# Mutating a nanobody against a carboxypeptidase regulatory-like domain

The target was a carboxypeptidase regulatory-like domain-containing protein from Pirellulaceae.

Target sequence: MEFFRLAPYQAMFLLLCVGAISGCSQGPVTFPITGSVTLDGKPLQDGTIMFSSTENGNEMAEGKIIEGTYTLECTAGAKTVQVGGYTAEKKIVPWQYLSQDSSLSANVSQEAEINFELTSKQKRRR

Starting nanobody, numbered sequentially: QVQLVESGGGLVQAEGSLRLSCLVSGDIGSYAPYGWYRQAPGKQREFVARISGNGITEYADSVRGRFTISKDNSKKTLYLQMGSLQPEDTAVYYCRLEYFNDYWGQGTQVTVSS

Predicted starting complex, target first:
């Protein structure tokens, strides 16, 4: 009895699974987020804003800040927000807002406008 | 991909000087802050110096007046000029960049002998 050579269906399992599921290649659902960013009441002339998932550190969305406003697309959930940049007067956003220890946050569940009013008087961290 | 590579460490006699360098690969905005940290044997890593994007510097009390942090944006290089070195400055020195992610170099050994 040579049943070992007549059991090819184990190899066929892999082929059937691959062929049947190729139509499910949609990306994750994202929401457009827009907003403004100020430092001490002045719009950021140029900068970068990043939303990072607190539950999945590899999920992040980045937007350019141009003349005080930004846009980006991000997934739902709780986000840590980091901002770097400068005002037209060349005042630089405190590095604490740029670091991974940033106190800025957002919770995304739908398309939204989310604004950030930063201050230069934030307590320094060593 | 951002990478940091320290150099300039070595063995030096007490009261001597060394200049550490940190070469930064990648395009990093001019507003990015840089820092130096160190770790002596059996101790936790500690802050040494920081330079902001606009050139404002901060120093640990233990090094103020002896160490100078600087950067050259055109060379993508961070420096630490260390003077009046003492045996307690013996440590592995690390450069750090907090630019949305937290990047560290591999470290360079500084050993100060009497």
């Amino acid at each position: 009895m040579e049943f070992f050579r007549l059991a090819p269906y184990q190899a066929m399992f892999l082929l059937l699974c691959v062929g049947a599921i190729s139509g499910c290649s949609q990306g994750p659902v994202t929401f457009p987020i827009t907003g403004s960013v100020t430092l001490d009441g002045k719009p950021l002339q140029d900068g970068t804003i990043m939303f990072s998932s607190t539950e999945n550190g590899n999920e992040m969305a980045e937007g350019k800040i141009i003349e005080g406003t930004y846009t980006l697309e991000c997934t739902a959930g709780a986000k840590t927000v980091q901002v770097g940049g400068y005002t037209a007067e060349k005042k630089i956003v405190p590095w604490q807002y740029l670091s991974q220890d940033s106190s800025l946050s957002a919770n995304v569940s739908q398309e939204a406008e989310i604004n950030f009013e930063l201050t230069s008087k934030q307590k320094r961290r060593r | 991909q951002v990478q940091l590579v320290e150099s300039g460490g070595g063995l030096v006699q007490a009261e001597g000087s060394l200049r550490l360098s940190c070469l930064v690969s990648g395009d990093i905005g001019s507003y990015a802050p840089y820092g130096w940290y160190r770790q002596a044997p059996g101790k936790q890593r500690e802050f040494v110096a920081r330079i902001s994007g606009n050139g404002i510097t901060e120093y640990a009390d233990s090094v103020r007046g002896r160490f100078t942090i600087s950067k050259d944006n055109s060379k993508k290089t961070l420096y630490l000029q260390m003077g009046s070195l003492q045996p307690e400055d013996t440590a592995v020195y690390y450069c750090r960049l907090e630019y949305f992610n937290d990047y560290w170099g591999q470290g360079t050994q500084v050993t100060v002998s009497s």

All structures and binding changes were predicted by computation, and none was checked by measurement.

1. Put simply, E98L + Y99M was predicted to make the binder stick less tightly than the starting design, the first incumbent. In CDR3, E98 had rested against target W95, while Y99 only grazed target L98. The mutant could not be placed reliably, so its contacts offered no explanation.

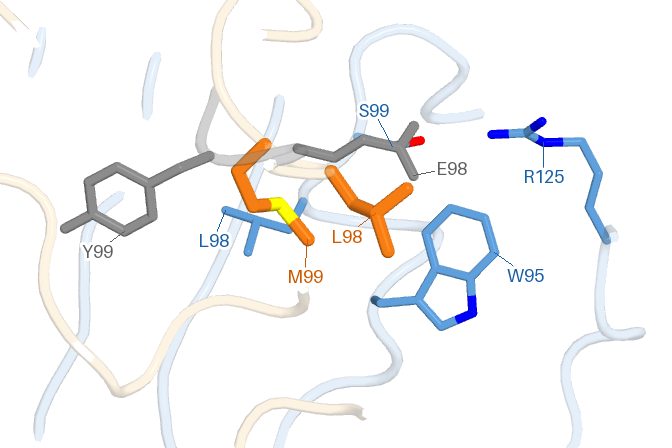
E98L + Y99M on the incumbent's pose near target W95 and L98, with old side chains gray, new ones orange and target residues blue. In every panel, a dashed line is a polar contact in that particular model; the text goes by what most predictions agree on, which may be fewer bonds.

2. Had R50K + N54Y + E98Y + F100L been made, binding would probably have been compromised. Binder F100 had lain against target T48, M50, Q82, V83 and L98. Leucine may have covered that patch less fully, but no dependable pose emerged, and the other mutations could have contributed.

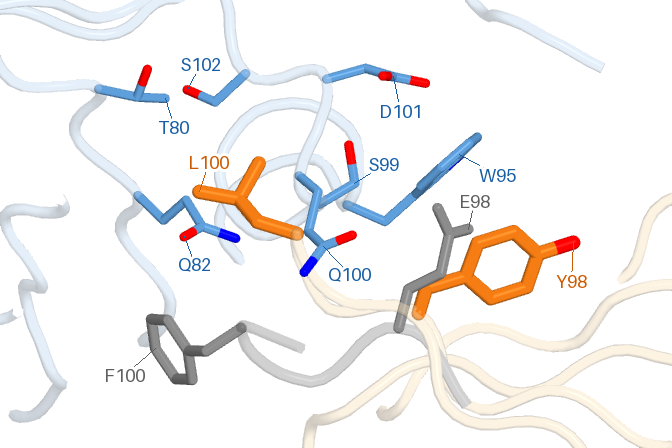
E98Y + F100L on the incumbent's pose near target Q82, W95 and Q100.

3. The next mutant modeled was Y31F + I56R + N101R + D102G, and it appeared to impair binding. In CDR1, Y31 had hydrogen-bonded to target T48, and in CDR3, N101 and D102 had brushed target Q100. The mutant lost a hydroxyl and became more positive, but without a reliable pose neither change could be blamed.

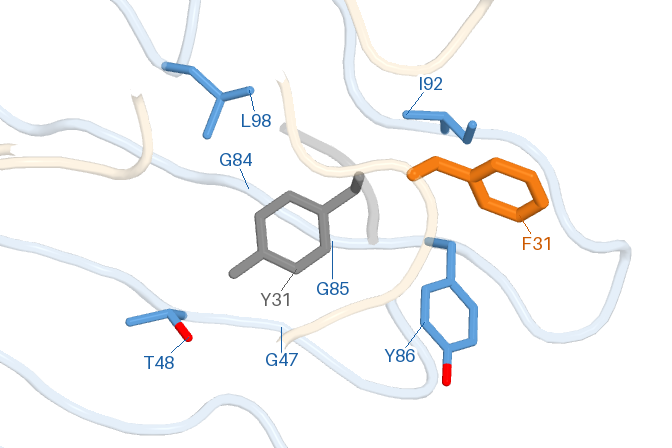
Y31F near target T48, G84, G85 and Y86.

4. Carrying R50I + I56G + E98L + F100S, the binder was predicted to be weaker than the incumbent. Binder R50 and I56 had lacked steady contacts, whereas E98 met target W95 and F100 covered the patch around target M50. These CDR3 losses seemed the likelier cause, although the new pose was uncertain.

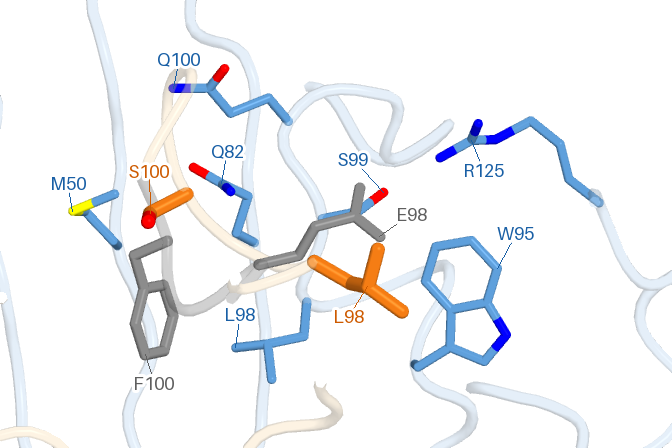
E98L + F100S on the incumbent's pose near target M50, Q82 and W95.

5. In short, P33F + N54H was predicted to make the binder stick far more tightly, and this mutant became the incumbent. In CDR1, P33 had touched target L98, whereas F33 reached target I92, W95 and R124. In CDR2, H54 kept the contact with target I92, added Y86 and K90, and hydrogen-bonded to the K90 backbone. Binder E58 and E98 gained salt bridges to target R126 and R124, respectively. The larger rings plausibly filled unused space, though their contributions could not be separated.

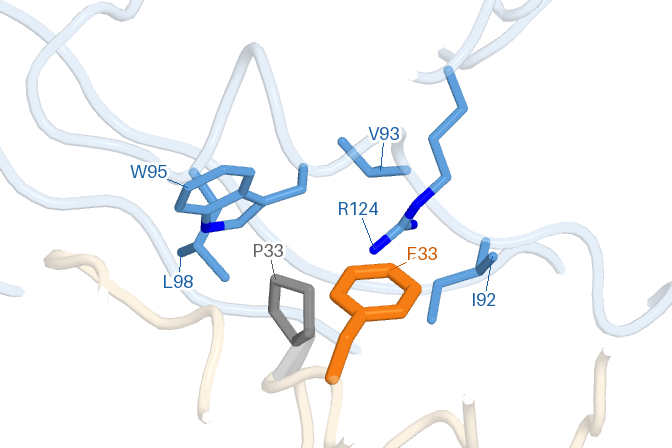
P33F near target I92, W95 and R124.

6. Had Y59Q + R96D been introduced, predicted binding would have suffered. Binder Y59 had skimmed target R126, and binder R96 target W95; neither replacement held a steady contact. Framework F47 also lost target R126, and binder R50 moved from target R124 to W95, suggesting an indirect cost.

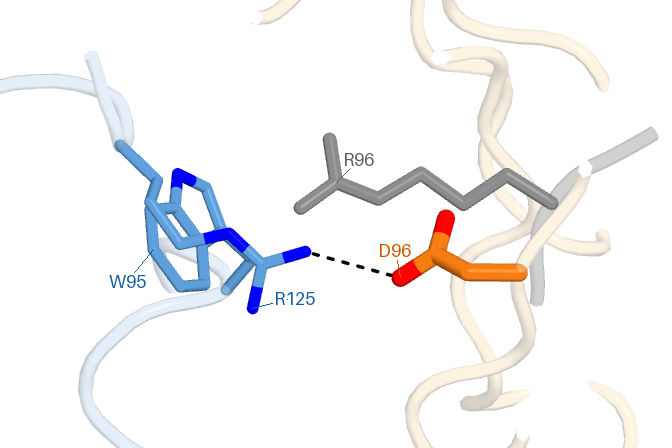
R96D near target W95 and R125.

7. Modeled next was R50W + H54W, which appeared to weaken binding. Binder W50 met target W95 and R125. Binder W54 still touched target Y86 and K90 but lost I92 and the hydrogen bond to K90. The recently gained salt bridges also vanished, so the bulky rings may have disturbed polar pairings.

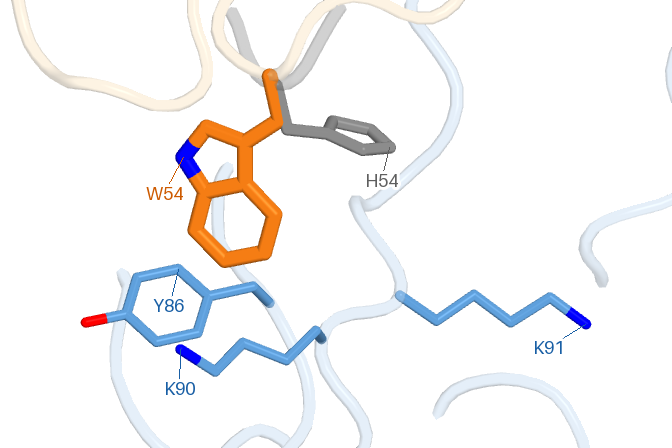
H54W near target Y86, K90 and K91, with the incumbent laid onto the new pose.

8. With A32W + F100L, the binder was predicted to be far weaker than the incumbent. Binder A32 had made no steady contact, while F100 had combined side-chain packing with backbone hydrogen bonds to target Q82 and Q100. No trustworthy pose remained; tryptophan may have crowded CDR1, or leucine underfilled the phenylalanine's site.

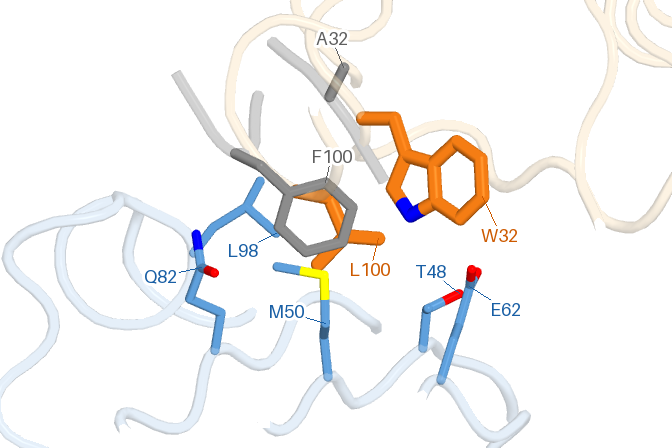
A32W + F100L near target T48, M50 and Q82.

9. Put simply, A32S + F33K + R96L + F100L made the predicted grip far looser. The binder gave up both the F33 ring beside target I92 and W95 and the F100 ring beside target M50. Lysine probably suited the former site poorly, with positive target R124 nearby, but no reliable pose confirmed this.

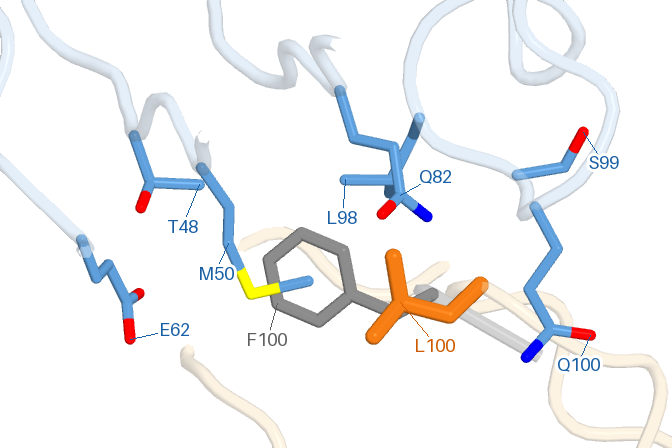
F100L on the incumbent's pose near target T48, M50 and Q82.

10. Had S30D + Y31F + S52E + I56N been made, binding would by prediction have improved greatly, and this mutant became the incumbent. Unlike S30, binder D30 lay against target Y86 and made a backbone hydrogen bond to it. Binder F31 kept target G47, T48, G84 and G85 and added Y86 and L98. Binder E52 settled against target I92, while N56 stayed uninvolved. Binder G53 and H54 also gained backbone hydrogen bonds to target Y86, suggesting that CDR1 and CDR2 together fitted that tyrosine better.

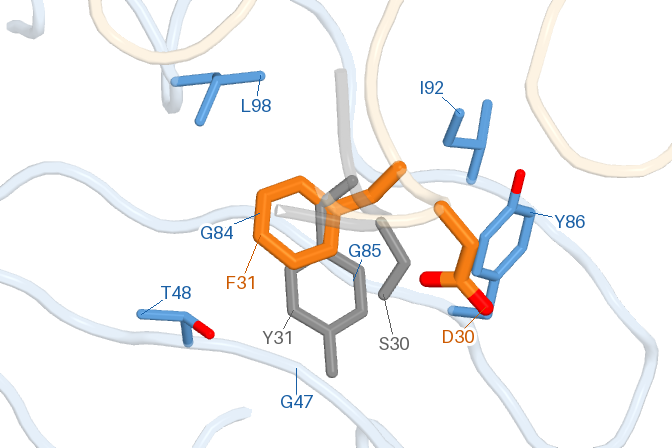
S30D + Y31F near target T48, Y86 and L98.

11. The model of H54D + D102S indicated greatly impaired binding. Binder H54 had engaged target Y86 and K90, but D54 held neither. The pose shifted, and although binder S102 hydrogen-bonded to target E62, binder D30 and F31 lost interactions with target Y86. Aspartate may have lacked the surface that the histidine ring supplied.

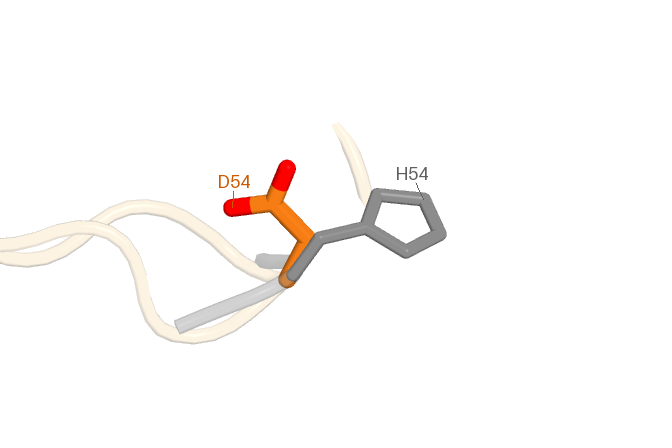
H54D with the incumbent laid onto the new pose and no target residue near enough to draw.

12. Carrying H54Y + E58G + Y99I + D102M, the binder was expected to be far weaker than the incumbent. It adopted a different pose, with Y54 disengaged and M102 on the patch around target M50 and Q82 where binder F100 had sat. The new hydrophobic side chain may have competed for that site.

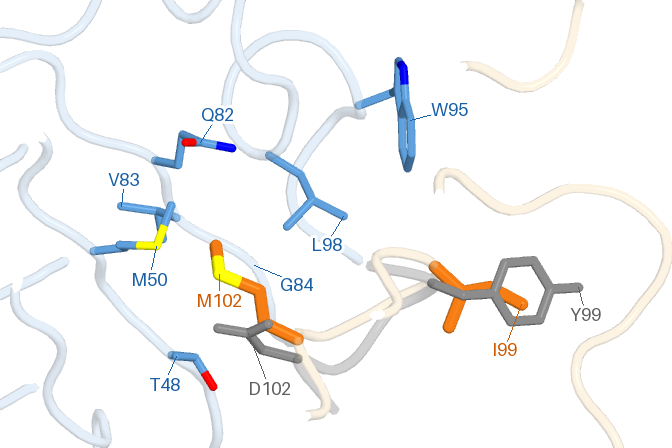
Y99I + D102M near target M50, Q82 and L98, with the incumbent laid onto the new pose.

13. In brief, E98L + F100L was predicted to make the binder stick far less tightly. Binder E98 had formed a hydrogen bond with target W95 and a salt bridge with target R124, neither possible for a leucine side chain. The F100 ring disappeared too, and the mutant found no convincing placement.

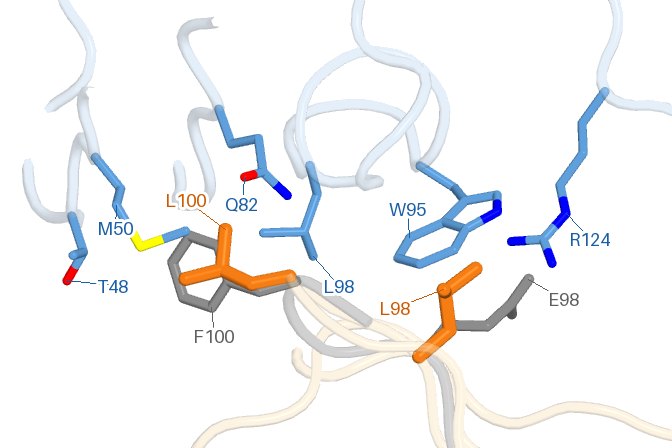
E98L + F100L on the incumbent's pose near target M50, W95 and R124.

14. Had R50Q + N101H been made, predicted binding would have been about the same, so the incumbent stayed. Binder Q50 removed a positive charge beside target R124 and hydrogen-bonded to target R125, while H101 preserved the contacts with target Q100. Lost hydrogen bonds from binder G53 and E98 may have offset any gain.

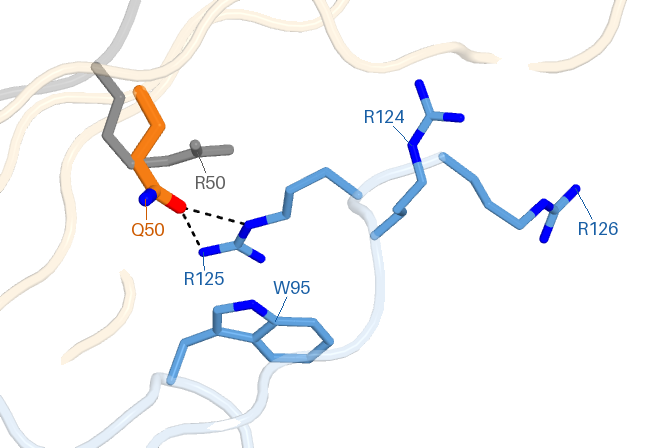
R50Q near target W95, R124, R125 and R126.

15. Modeled in this case was F33W + Y99N, and it appeared to impair binding severely. Binder W33 kept target I92 and W95 but lost L98, while binder N99 remained marginal. The pose shifted and binder D30 left target Y86, perhaps because tryptophan was too large or because Y99 had supported CDR3.

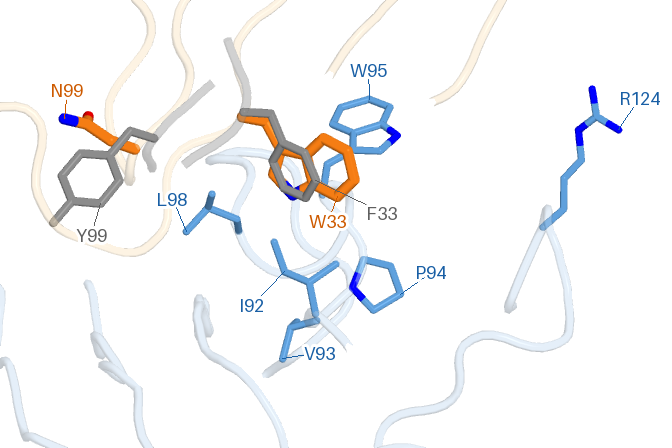
F33W + Y99N near target I92, W95 and L98.

16. With E52Q + H54N + Y99F + F100N, the binder was computed to be far weaker than the incumbent. Small polar amides replaced the rings that had met target Y86 and M50. Both sites plausibly lost packing, although the pose was too uncertain to show it.

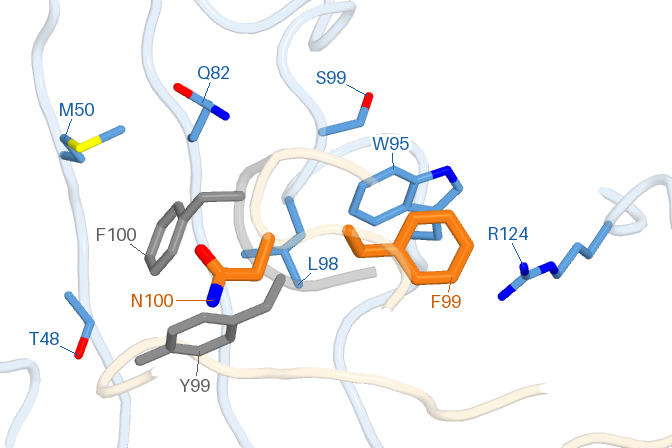
Y99F + F100N on the incumbent's pose near target M50, Q82 and L98.

17. Put simply, D30L + F31Y was predicted to loosen binding. Binder Y31 regained the hydrogen bond to target T48 but lost target Y86, which binder L30 only grazed. The backbone hydrogen bonds from binder positions 30 and 53 to Y86 disappeared, suggesting that enclosing this target residue mattered more than bonding to T48.

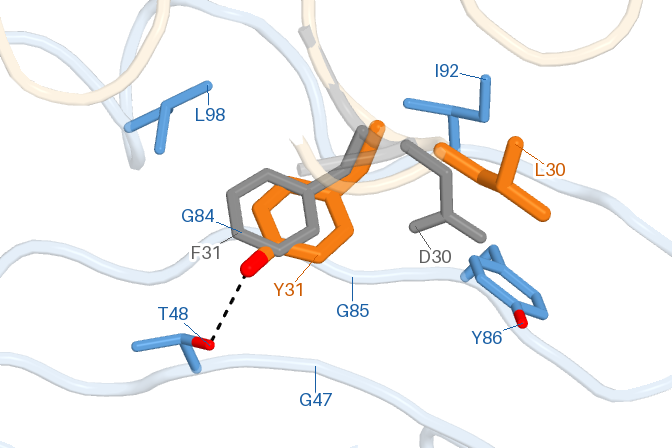
D30L + F31Y near target T48, Y86 and I92.

18. Had F31V + F33E + Y59S + F100S been made, predicted binding would have been severely compromised. Binder F31, F33 and F100 had all touched target L98 and covered the surface around it. Smaller or charged replacements presumably could not do so, and no reliable pose was found.

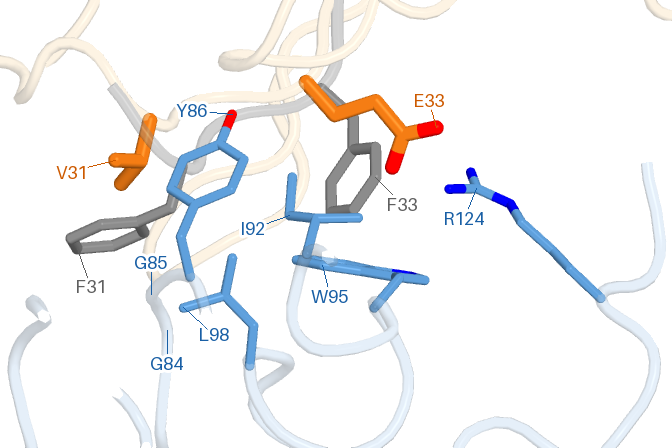
F31V + F33E on the incumbent's pose near target Y86, I92, W95 and L98.

The best design was mutant 10, which carried S30D + Y31F + P33F + S52E + N54H + I56N. It had a confidently modeled interface and was predicted to bind far better than the start.

Final sequence: QVQLVESGGGLVQAEGSLRLSCLVSGDIGDFAFYGWYRQAPGKQREFVARIEGHGNTEYADSVRGRFTISKDNSKKTLYLQMGSLQPEDTAVYYCRLEYFNDYWGQGTQVTVSS

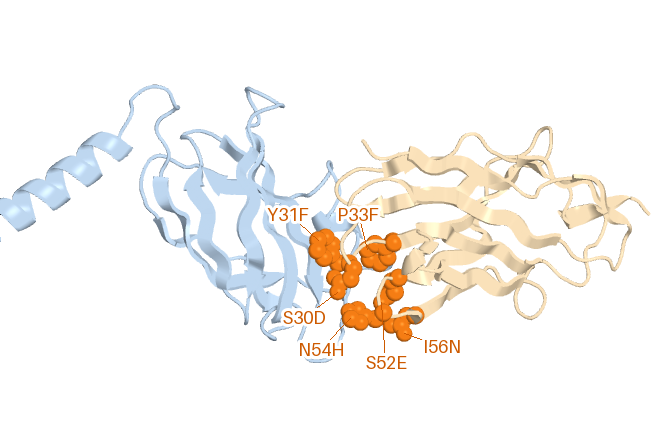
The final complex, with the target pale blue, the binder pale orange and side chains that differ from the start as orange spheres.

The predictions favored phenylalanine at binder positions 31, 33 and 100. F31 lay over target G84 to Y86, F33 against target I92 and W95, and F100 across target T48, M50 and Q82. They also favored enclosing target Y86 with binder D30, G53 and H54, and keeping glutamate at binder position 98 to pair with target W95 and R124. Binder positions 50 and 101 tolerated a joint change to glutamine and histidine.

The predictions argued against replacing binder F100 or E98, putting a charge or tryptophan at position 33, exchanging H54, or adding methionine at 102. Because every mutant carried several mutations, these preferences were inferred from combinations. Overall, they pointed to rings that fitted their sites and preserved the hydrogen bonds around target Y86.